# Shaping an antibody against HPr

A glutamate sits on a strand of our target, the phosphocarrier protein HPr from Silvimonas, and meets an arginine from each chain of our starting antibody Fv. Every structure here, and every gain, loss or tie in binding, is computed rather than measured.

Target sequence: MHSETFVFTDEAGLHTRPAASLVQLARTLKAEILLQRAGKSAPATNLIKLMGLGIVQGDEVTILAEGEDAADAVRQVRELFGVTHG

Starting design: VH: QVQLVQSGAEVVKPGASVKVSCKASGYTDGDYADHWVRQAPGQGLEWIGSIRLSNGNTNYAQKFQGRATLTVDTSISTAYMELSRLRSDDTAVYYCTRRNLDSDYGLSVWGKGTTVTVSS VL: DIVMTQTPLSLSVTPGQPASISCKSSQSLLISDDLTRLSWYLQKPGQSPQSLIYKVSDRFSGVPDRFSGSGSGTDFTLKISRVEAEDVGVYYCGQTRQMRVTFGSGTKVEIK

Predicted complex (target, then binder):
Amino acid sequence: MHSETFVFTDEAGLHTRPAASLVQLARTLKAEILLQRAGKSAPATNLIKLMGLGIVQGDEVTILAEGEDAADAVRQVRELFGVTHG
Amino acid sequence: QVQLVQSGAEVVKPGASVKVSCKASGYTDGDYADHWVRQAPGQGLEWIGSIRLSNGNTNYAQKFQGRATLTVDTSISTAYMELSRLRSDDTAVYYCTRRNLDSDYGLSVWGKGTTVTVSS
Amino acid sequence: DIVMTQTPLSLSVTPGQPASISCKSSQSLLISDDLTRLSWYLQKPGQSPQSLIYKVSDRFSGVPDRFSGSGSGTDFTLKISRVEAEDVGVYYCGQTRQMRVTFGSGTKVEIK
């Protein structure tokens, strides 16, 4: 299990467009990916449950990954949301 | 209605291979993994491995690494489990079961099982 | 691999009496406050396994409310408040915390 927590920065929150982008990415990854907010989690491949997390700007969001290449999967999800580690 | 339909019983000789099929119907779009579990006579459930349908990624129990091969043919909604170099202690009922990775249900749907008998 | 330890290995129960099955995992199955990946399955005589409970305590549709699951972290319990003849079979706990699924050894429940 690999995890990383970050502060969500998009002014519109995790709305349909970025949520759909995450779904597309997650379906190509070897690891199972979950997003977590306020103690609730959603599979990164489930658009409806992702939207149901209610992520808004300023929220702490945790990326959870399990399986082969979990660390790389976390990195790719962070990069999708414009958060890079230099 | 969600169903997994497995191929019929097999009788095979030691040293041979067997390939069991599992056809899925009634499923909606989603991210799934097909799991294979066997049960020898009078014994418990033994996990063999899994295959993620979206990317073909496989995981195997250490005991089956190098002997089991899981594949999918998404055009006909069918998963396959091949087990090679069969021994008498591979005699078991082989189940396919499906996990919806978009949900929290675990192994929610099970096939009826395929009996594989290894005898000389 | 996460080792799942079930006790007891068998139960002989008078009809209408309660039954309780313990399952312990070698590692926590907790993922988040609302998600612990512990499931219970029943295999009736001559049948394939069927799913009873997911997320520790959530019953699948059609599962009678005499079945209840509880526990947290590494310790889990399945209870049947009043055992009926149709409840006979082998009960398994299983974890999907990892991609590599593991099961308990099973608990055979029978009517005496």
């Amino acid at each position: 299990m690999h995890s990383e927590t970050f502060v969500f920065t998009d002014e519109a929150g995790l709305h349909t467009r970025p949520a759909a982008s995450l779904v597309q990415l997650a379906r190509t990854l070897k690891a199972e990916i979950l997003l977590q907010r306020a103690g609730k989690s959603a599979p990164a491949t489930n658009l409806i449950k992702l939207m149901g997390l209610g992520i808004v700007q300023g929220d702490e969001v945790t990326i959870l990954a399990e399986g082969e290449d979990a660390a790389d999967a976390v990195r790719q999800v962070r990069e999708l949301f414009g958060v890079t580690h230099g | 209605q969600v169903q997994l339909v497995q191929s019929g019983a097999e009788v095979v000789k030691p040293g041979a291979s067997v390939k069991v099929s599992c056809k899925a119907s009634g499923y909606t779009d989603g991210d799934y993994a097909d799991h294979w579990v066997r049960q020898a006579p009078g014994q418990g459930l033994e996990w063999i491995g899994s295959i993620r349908l979206s990317n073909g990624n496989t995981n195997y129990a250490q005991k089956f690494q190098g002997r089991a091969t899981l594949t999918v043919d998404t055009s006909i909604s069918t998963a396959y489990m091949e087990l090679s170099r069969l021994r008498s202690d591979d005699t078991a009922v082989y189940y396919c079961t499906r996990r919806n990775l978009d949900s929290d249900y675990g192994l929610s749907v099970w096939g009826k099982g395929t009996t594989v008998t290894v005898s000389s | 691999d996460i080792v799942m330890t079930q006790t007891p290995l068998s139960l002989s129960v008078t009809p209408g009496q309660p039954a309780s099955i313990s399952c312990k995992s070698s590692q926590s199955l907790l993922i988040s406050d609302d998600l612990t990946r512990l499931s219970w399955y029943l295999q009736k005589p001559g049948q394939s396994p069927q799913s009873l409970i997911y997320k520790v305590s959530d019953r699948f549709s059609g599962v009678p409310d005499r079945f209840s699951g509880s526990g947290s972290g590494t310790d889990f319990t399945l209870k049947i408040s009043r055992v009926e003849a149709e409840d006979v079979g082998v009960y398994y706990c299983g974890q999907t915390r990892q991609m590599r699924v593991t099961f308990g050894s099973g608990t055979k429940v029978e009517i005496k």

Numbering runs sequentially along each chain. That glutamate is target E32, and its partners are heavy-chain R99 and light-chain R37. Each round changes the template, meaning the best design so far.

## Heavy-chain D102P

Problem: Would heavy-chain D102P, in CDR-H3, make the antibody bind any differently from the template?

Solution: Yes, more weakly, by prediction. The aspartate forms a salt bridge with target R27 and hydrogen bonds to T45 and, through its backbone, N46. Proline lacks both the charge and the backbone NH, which may explain why the variant has no reliable pose. We keep the aspartate.

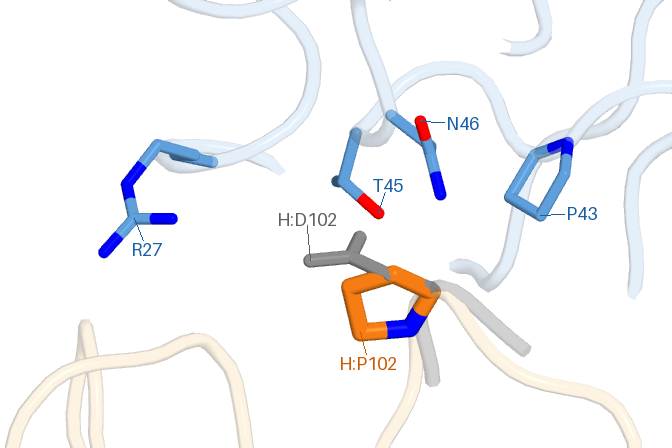
Heavy-chain D102P is shown with the old side chain gray, the new one orange, and target R27, P43, T45 and N46 blue. Dashes in these pictures mark polar contacts in a single prediction; the text follows the consensus of the predictions, so the two can differ.

## Light-chain D34W

Problem: What happens to binding if we go with light-chain D34W, in CDR-L1?

Solution: Predicted binding gets weaker, so the template stays. The aspartate rests against target K40 and hydrogen bonds to the backbone at G39 and S41. The variant cannot be placed confidently; tryptophan may be too bulky for so close an approach.

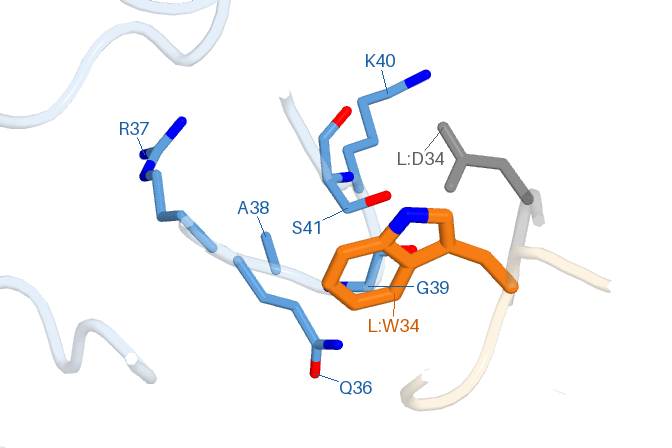
Light-chain D34W is laid onto the earlier pose near target G39, K40 and S41.

## Heavy-chain D102R

Problem: Could you say whether heavy-chain D102R is a favorable change?

Solution: No, it is predicted to be unfavorable, and we drop it. No dependable pose emerges. Arginine would put a positive charge near target R27, though the simplest explanation, shared with proline, is the loss of aspartate's polar contacts.

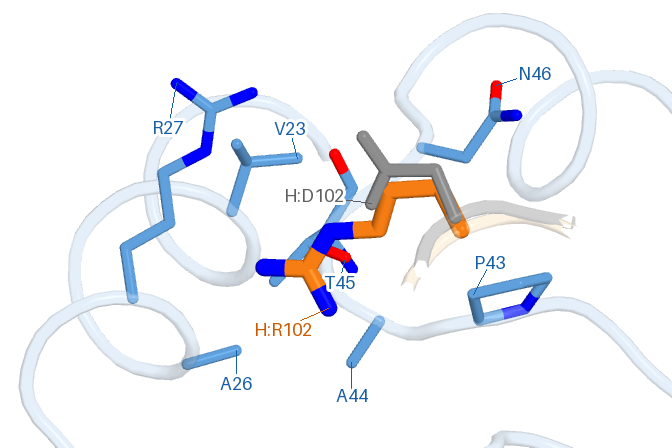
Heavy-chain D102R is overlaid on the earlier pose beside target R27, T45 and N46.

## Light-chain R37V

Problem: Would light-chain R37V, in CDR-L1, alter binding?

Solution: Yes, the variant is expected to bind more weakly, so arginine stays. Valine is short and uncharged and cannot replace the salt bridge to target E32. That is the likely cost, although the new pose is uncertain.

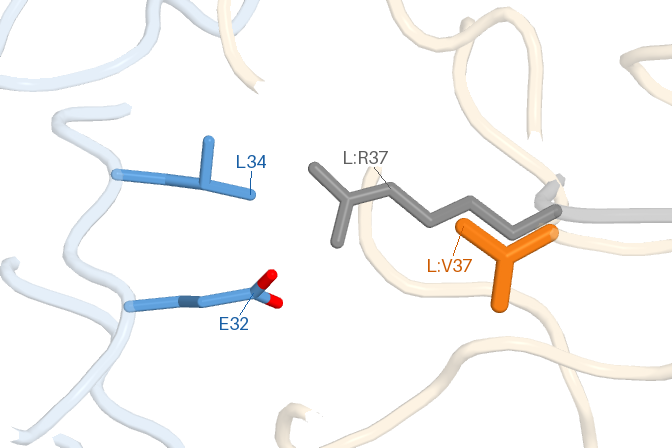
Light-chain R37V appears with target E32 and L34.

## Heavy-chain D31W and light-chain S32Q/R37Y

Problem: What happens if we combine heavy-chain D31W, in CDR-H1, with light-chain S32Q/R37Y?

Solution: Computed binding weakens, and we keep none of them. In the template, the aspartate lies against target T45, the serine touches Q36 and hydrogen bonds to S41, and the arginine pairs with E32. Losing that charge pair again may matter, but without a trustworthy pose or separate tests we cannot divide the blame.

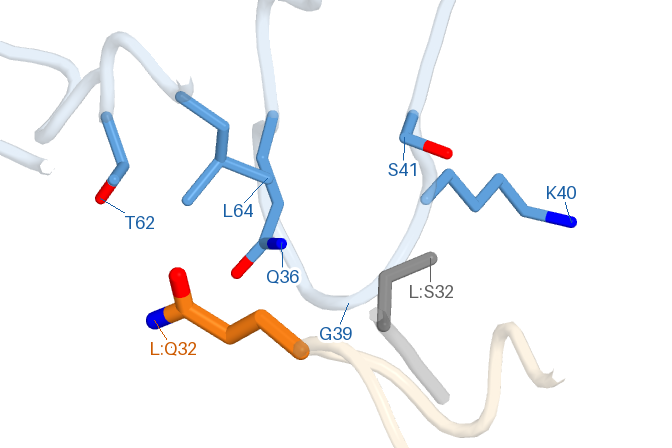
Light-chain S32Q is laid onto the earlier pose near target Q36, S41 and L64.

## Heavy-chain R99V

Problem: Is heavy-chain R99V, in CDR-H3, favorable for binding?

Solution: No, the prediction is unfavorable, and the template stands. Valine removes the heavy chain's salt bridge to target E32, and the variant finds no convincing placement. Apparently neither arginine fully covers for the other.

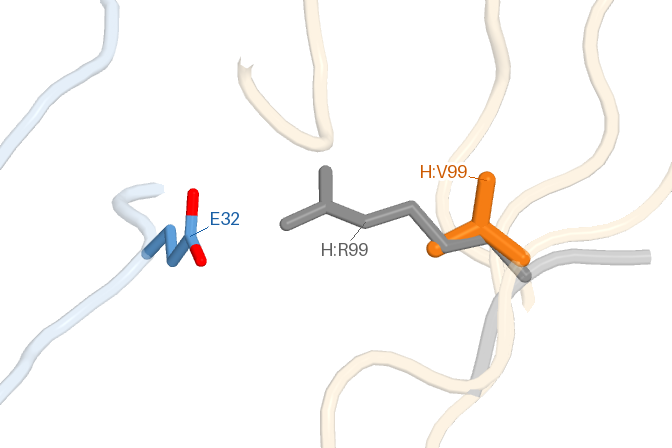
Heavy-chain R99V is shown with target E32.

## Heavy-chain R52D/N55Q/L101A

Problem: Would heavy-chain R52D/N55Q/L101A bind any differently from the template?

Solution: Yes, more weakly in the model, so we discard it. The CDR-H2 arginine hydrogen bonds to the backbone of target A26 and L29, while the nearby asparagine and the CDR-H3 leucine only graze the target. Aspartate cannot donate to backbone carbonyls, a plausible cause, but the changes come together and their pose is unresolved.

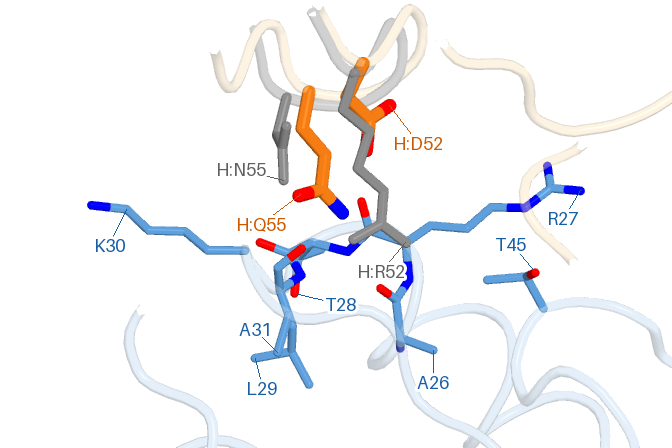
Heavy-chain R52D/N55Q is overlaid on the earlier pose near target A26, R27 and L29.

## Heavy-chain D31Q and light-chain I31Y/D34Q

Problem: What happens to binding with heavy-chain D31Q and light-chain I31Y/D34Q?

Solution: It is predicted to weaken, and the template stays. The original residues touch target T45, L34 and K40, respectively. Larger side chains might disturb CDR-L1's backbone hydrogen bonds to target Q36 and G39, but we have no reliable structure to check.

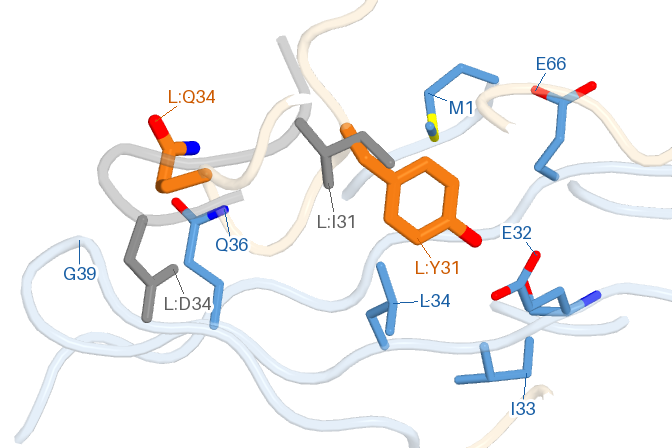
Light-chain I31Y/D34Q is laid onto the earlier pose near target L34, Q36 and G39.

## Heavy-chain L53N

Problem: Could you say whether heavy-chain L53N, in CDR-H2, is favorable?

Solution: Yes, strongly favorable by prediction, and it enters the template. Neither side chain keeps steady contact with the target. Elsewhere, heavy-chain N57 gains a hydrogen bond to the target K30 backbone, and heavy-chain D102 loses its packing against target N46. Asparagine may favor a better loop shape, but the contacts do not explain so large a gain.

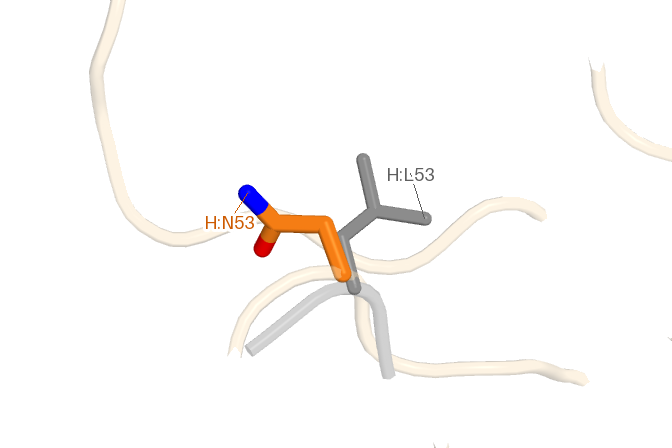
Heavy-chain L53N is shown with no target residue close enough to draw.

## Light-chain S32A

Problem: Would light-chain S32A make the antibody bind any differently?

Solution: Yes, far more strongly in the model, and we carry it forward. Serine sits against target Q36 and hydrogen bonds to S41; alanine only brushes them. A backbone hydrogen bond to target Q36 passes from light-chain I31 to D33, and light-chain I31 now meets target M1.

Heavy-chain N55 gains a bond to the target R27 backbone, while heavy-chain R52 and N57 lose theirs to target A31 and K30. The smaller side chain may let the interface resettle, repaying the bonds it gives up.

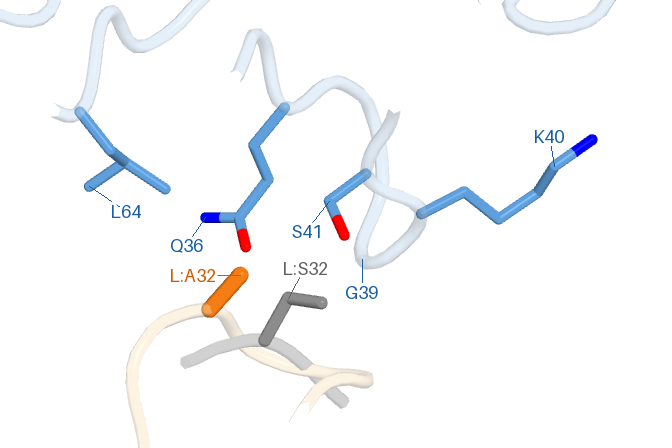
Light-chain S32A appears with target Q36, S41 and L64.

## Heavy-chain S108T and light-chain D33E/R97G

Problem: What happens if we go with heavy-chain S108T and light-chain D33E/R97G?

Solution: Predicted binding improves, and all three join the template. Heavy-chain position 108 has no lasting target contact either way, and light-chain E33 preserves aspartate's contacts with target Q36 and G39. In CDR-L3, glycine gives up arginine's salt bridge to target E66.

Light-chain I31 leaves target L34 and, along with light-chain R37, settles against target E66, while heavy-chain L101 meets target E32. Glycine may make room for this, but no change is tested alone.

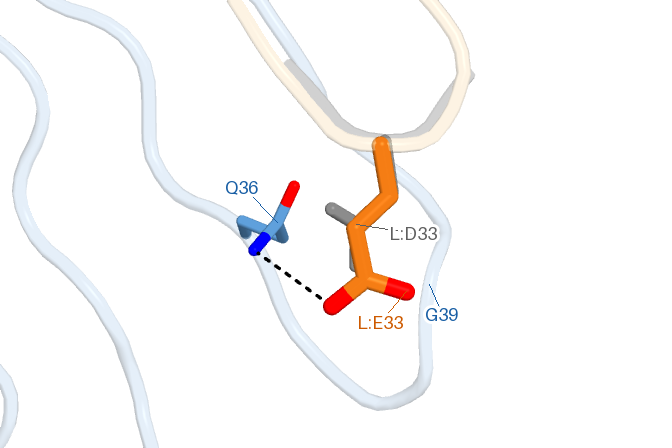
Light-chain D33E is shown beside target Q36 and G39.

## Heavy-chain R99K/L101F and light-chain Q98Y

Problem: Is heavy-chain R99K/L101F with light-chain Q98Y a favorable combination?

Solution: No, it is computed to be highly unfavorable, and we reject it. Lysine keeps the charge but loses the salt bridge to target E32, and phenylalanine only skims that glutamate where leucine packs against it. In CDR-L3, tyrosine trades glutamine's hydrogen bonds to target M1, E66 and G67 for a bond to the K30 backbone. CDR-H2 also loses bonds to target A26 and R27. Any of these losses could contribute.

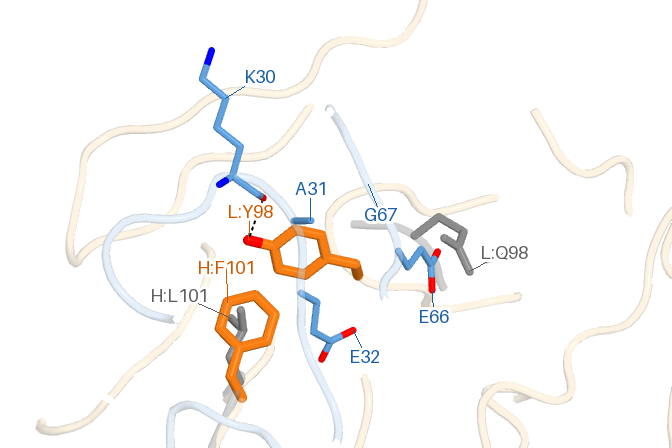
Light-chain Q98Y and heavy-chain L101F appear near target K30, E32 and E66, with the old binder laid onto the new pose.

## Light-chain M99K

Problem: Would light-chain M99K, in CDR-L3, alter binding?

Solution: Yes, predicted binding is far weaker, so methionine stays. It lies against target E32, whereas lysine contacts G67 and forms no salt bridge with the glutamate. Packing is also lost at target R27, L34 and E66, although heavy-chain N57 regains its bond to target K30. With arginines already around that glutamate, a neutral side chain may fit better than another positive charge.

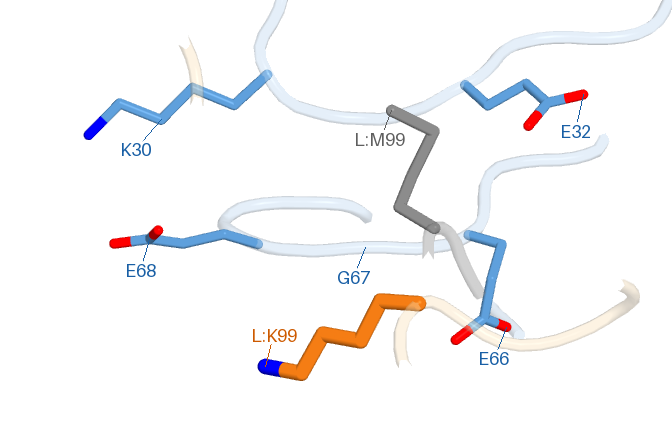
Light-chain M99K is shown near target E32, E66 and G67.

## Light-chain Q98N

Problem: What happens to binding with light-chain Q98N?

Solution: Very little; predicted binding is roughly unchanged, and we keep glutamine. The shorter amide loses packing against target M1 but preserves the hydrogen bonds to M1, E66 and G67, suggesting that these matter more than length.

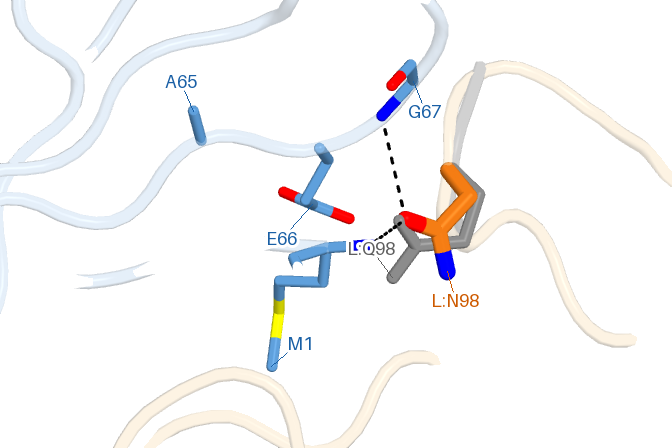
Light-chain Q98N appears with target M1, E66 and G67.

## Light-chain G97L

Problem: Could you say whether light-chain G97L is favorable?

Solution: No, it is strongly unfavorable by prediction, so glycine remains. Where glycine grazes target E66, leucine presses against M1. Light-chain I31 returns from target E66 to L34, and heavy-chain L101 loses its packing on target E32. Despite a new salt bridge between heavy-chain D104 and target K49, bulk here seems to undo a useful arrangement.

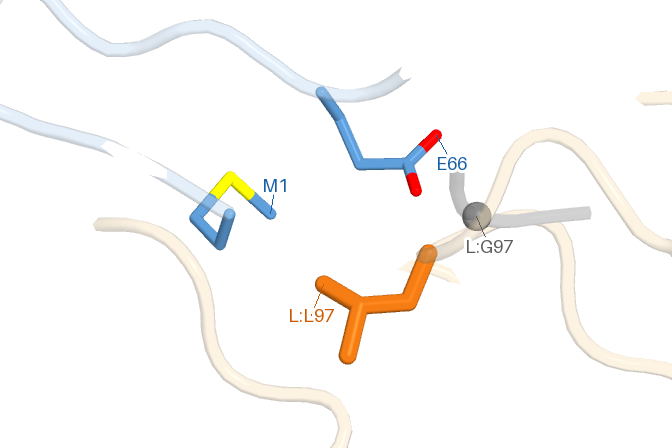
Light-chain G97L is shown with target M1 and E66.

## Heavy-chain L101P/D102W and light-chain D34Q

Problem: Would heavy-chain L101P/D102W with light-chain D34Q bind any differently?

Solution: Yes, far more weakly in the model, and the template holds. The leucine rests on target E32, the heavy-chain aspartate bonds to target T45 and N46, and the light-chain aspartate to target S41. Disturbing both loops may cost these contacts, but the variant's placement is too uncertain to tell.

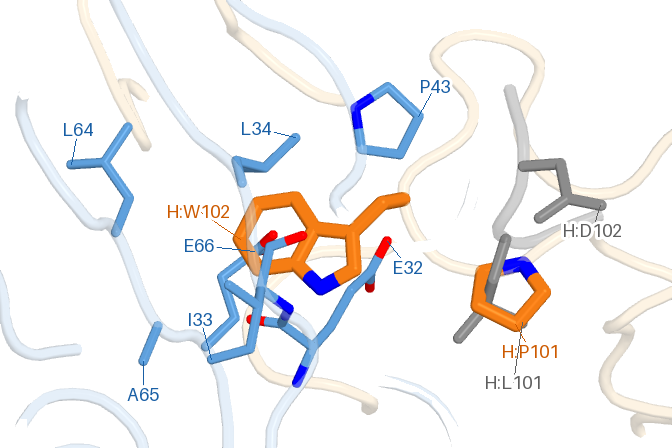
Heavy-chain L101P/D102W is overlaid on the earlier pose near target E32, L34 and P43.

## Heavy-chain R52V and light-chain A32S/E33L

Problem: What happens if we choose heavy-chain R52V and light-chain A32S/E33L?

Solution: Predicted binding gets much weaker, and we discard the set. Valine cannot reproduce arginine's bonds to target A26 and L29, leucine offers target Q36 no polar side chain, and serine reverses an earlier gain. With no credible pose, each remains a suspect.

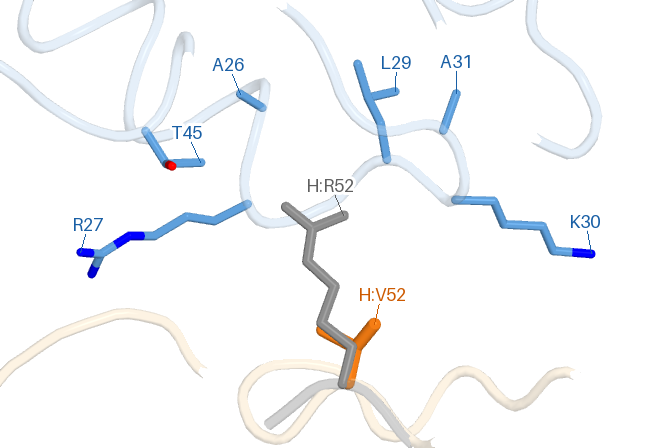
Heavy-chain R52V is laid onto the earlier pose near target A26, R27 and L29.

## The resulting design

The best design carries heavy-chain L53N/S108T and light-chain S32A/D33E/R97G, and is predicted to bind far better than the start, with a confidently modelled interface.

Final sequence: VH: QVQLVQSGAEVVKPGASVKVSCKASGYTDGDYADHWVRQAPGQGLEWIGSIRNSNGNTNYAQKFQGRATLTVDTSISTAYMELSRLRSDDTAVYYCTRRNLDSDYGLTVWGKGTTVTVSS VL: DIVMTQTPLSLSVTPGQPASISCKSSQSLLIAEDLTRLSWYLQKPGQSPQSLIYKVSDRFSGVPDRFSGSGSGTDFTLKISRVEAEDVGVYYCGQTGQMRVTFGSGTKVEIK

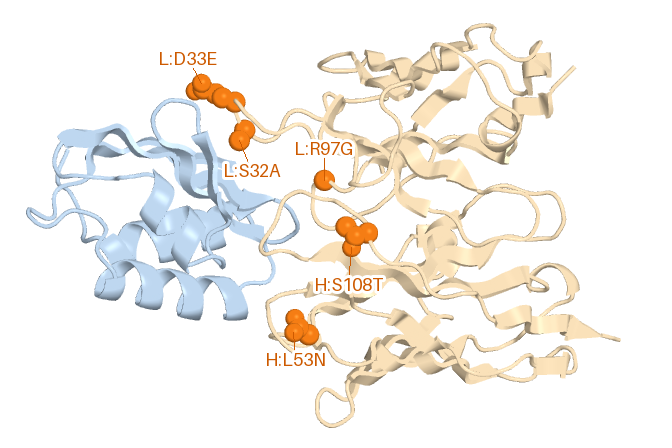
The whole final complex shows the target pale blue, the binder pale orange, and side chains that differ from the start as orange spheres.

So what does this target want? Around target E32, the predictions favor arginines at heavy-chain 99 and light-chain 37, the latter also pairing with target E66, flanked by nonpolar heavy-chain L101 and light-chain M99. The target backbone from A26 to L29 suits hydrogen-bond donors such as heavy-chain R52, S54 and N55. Aspartate is preferred over the replacements tried at heavy-chain 102 and light-chain 34, facing target T45 and S41, and either amide serves at light-chain 98.

The predictions also favor small residues at light-chain 32 and 97, and asparagine over leucine at heavy-chain 53, just outside the interface. They argue against enlarging those small residues, replacing the central arginines, or adding lysine at light-chain 99 merely because a glutamate is near.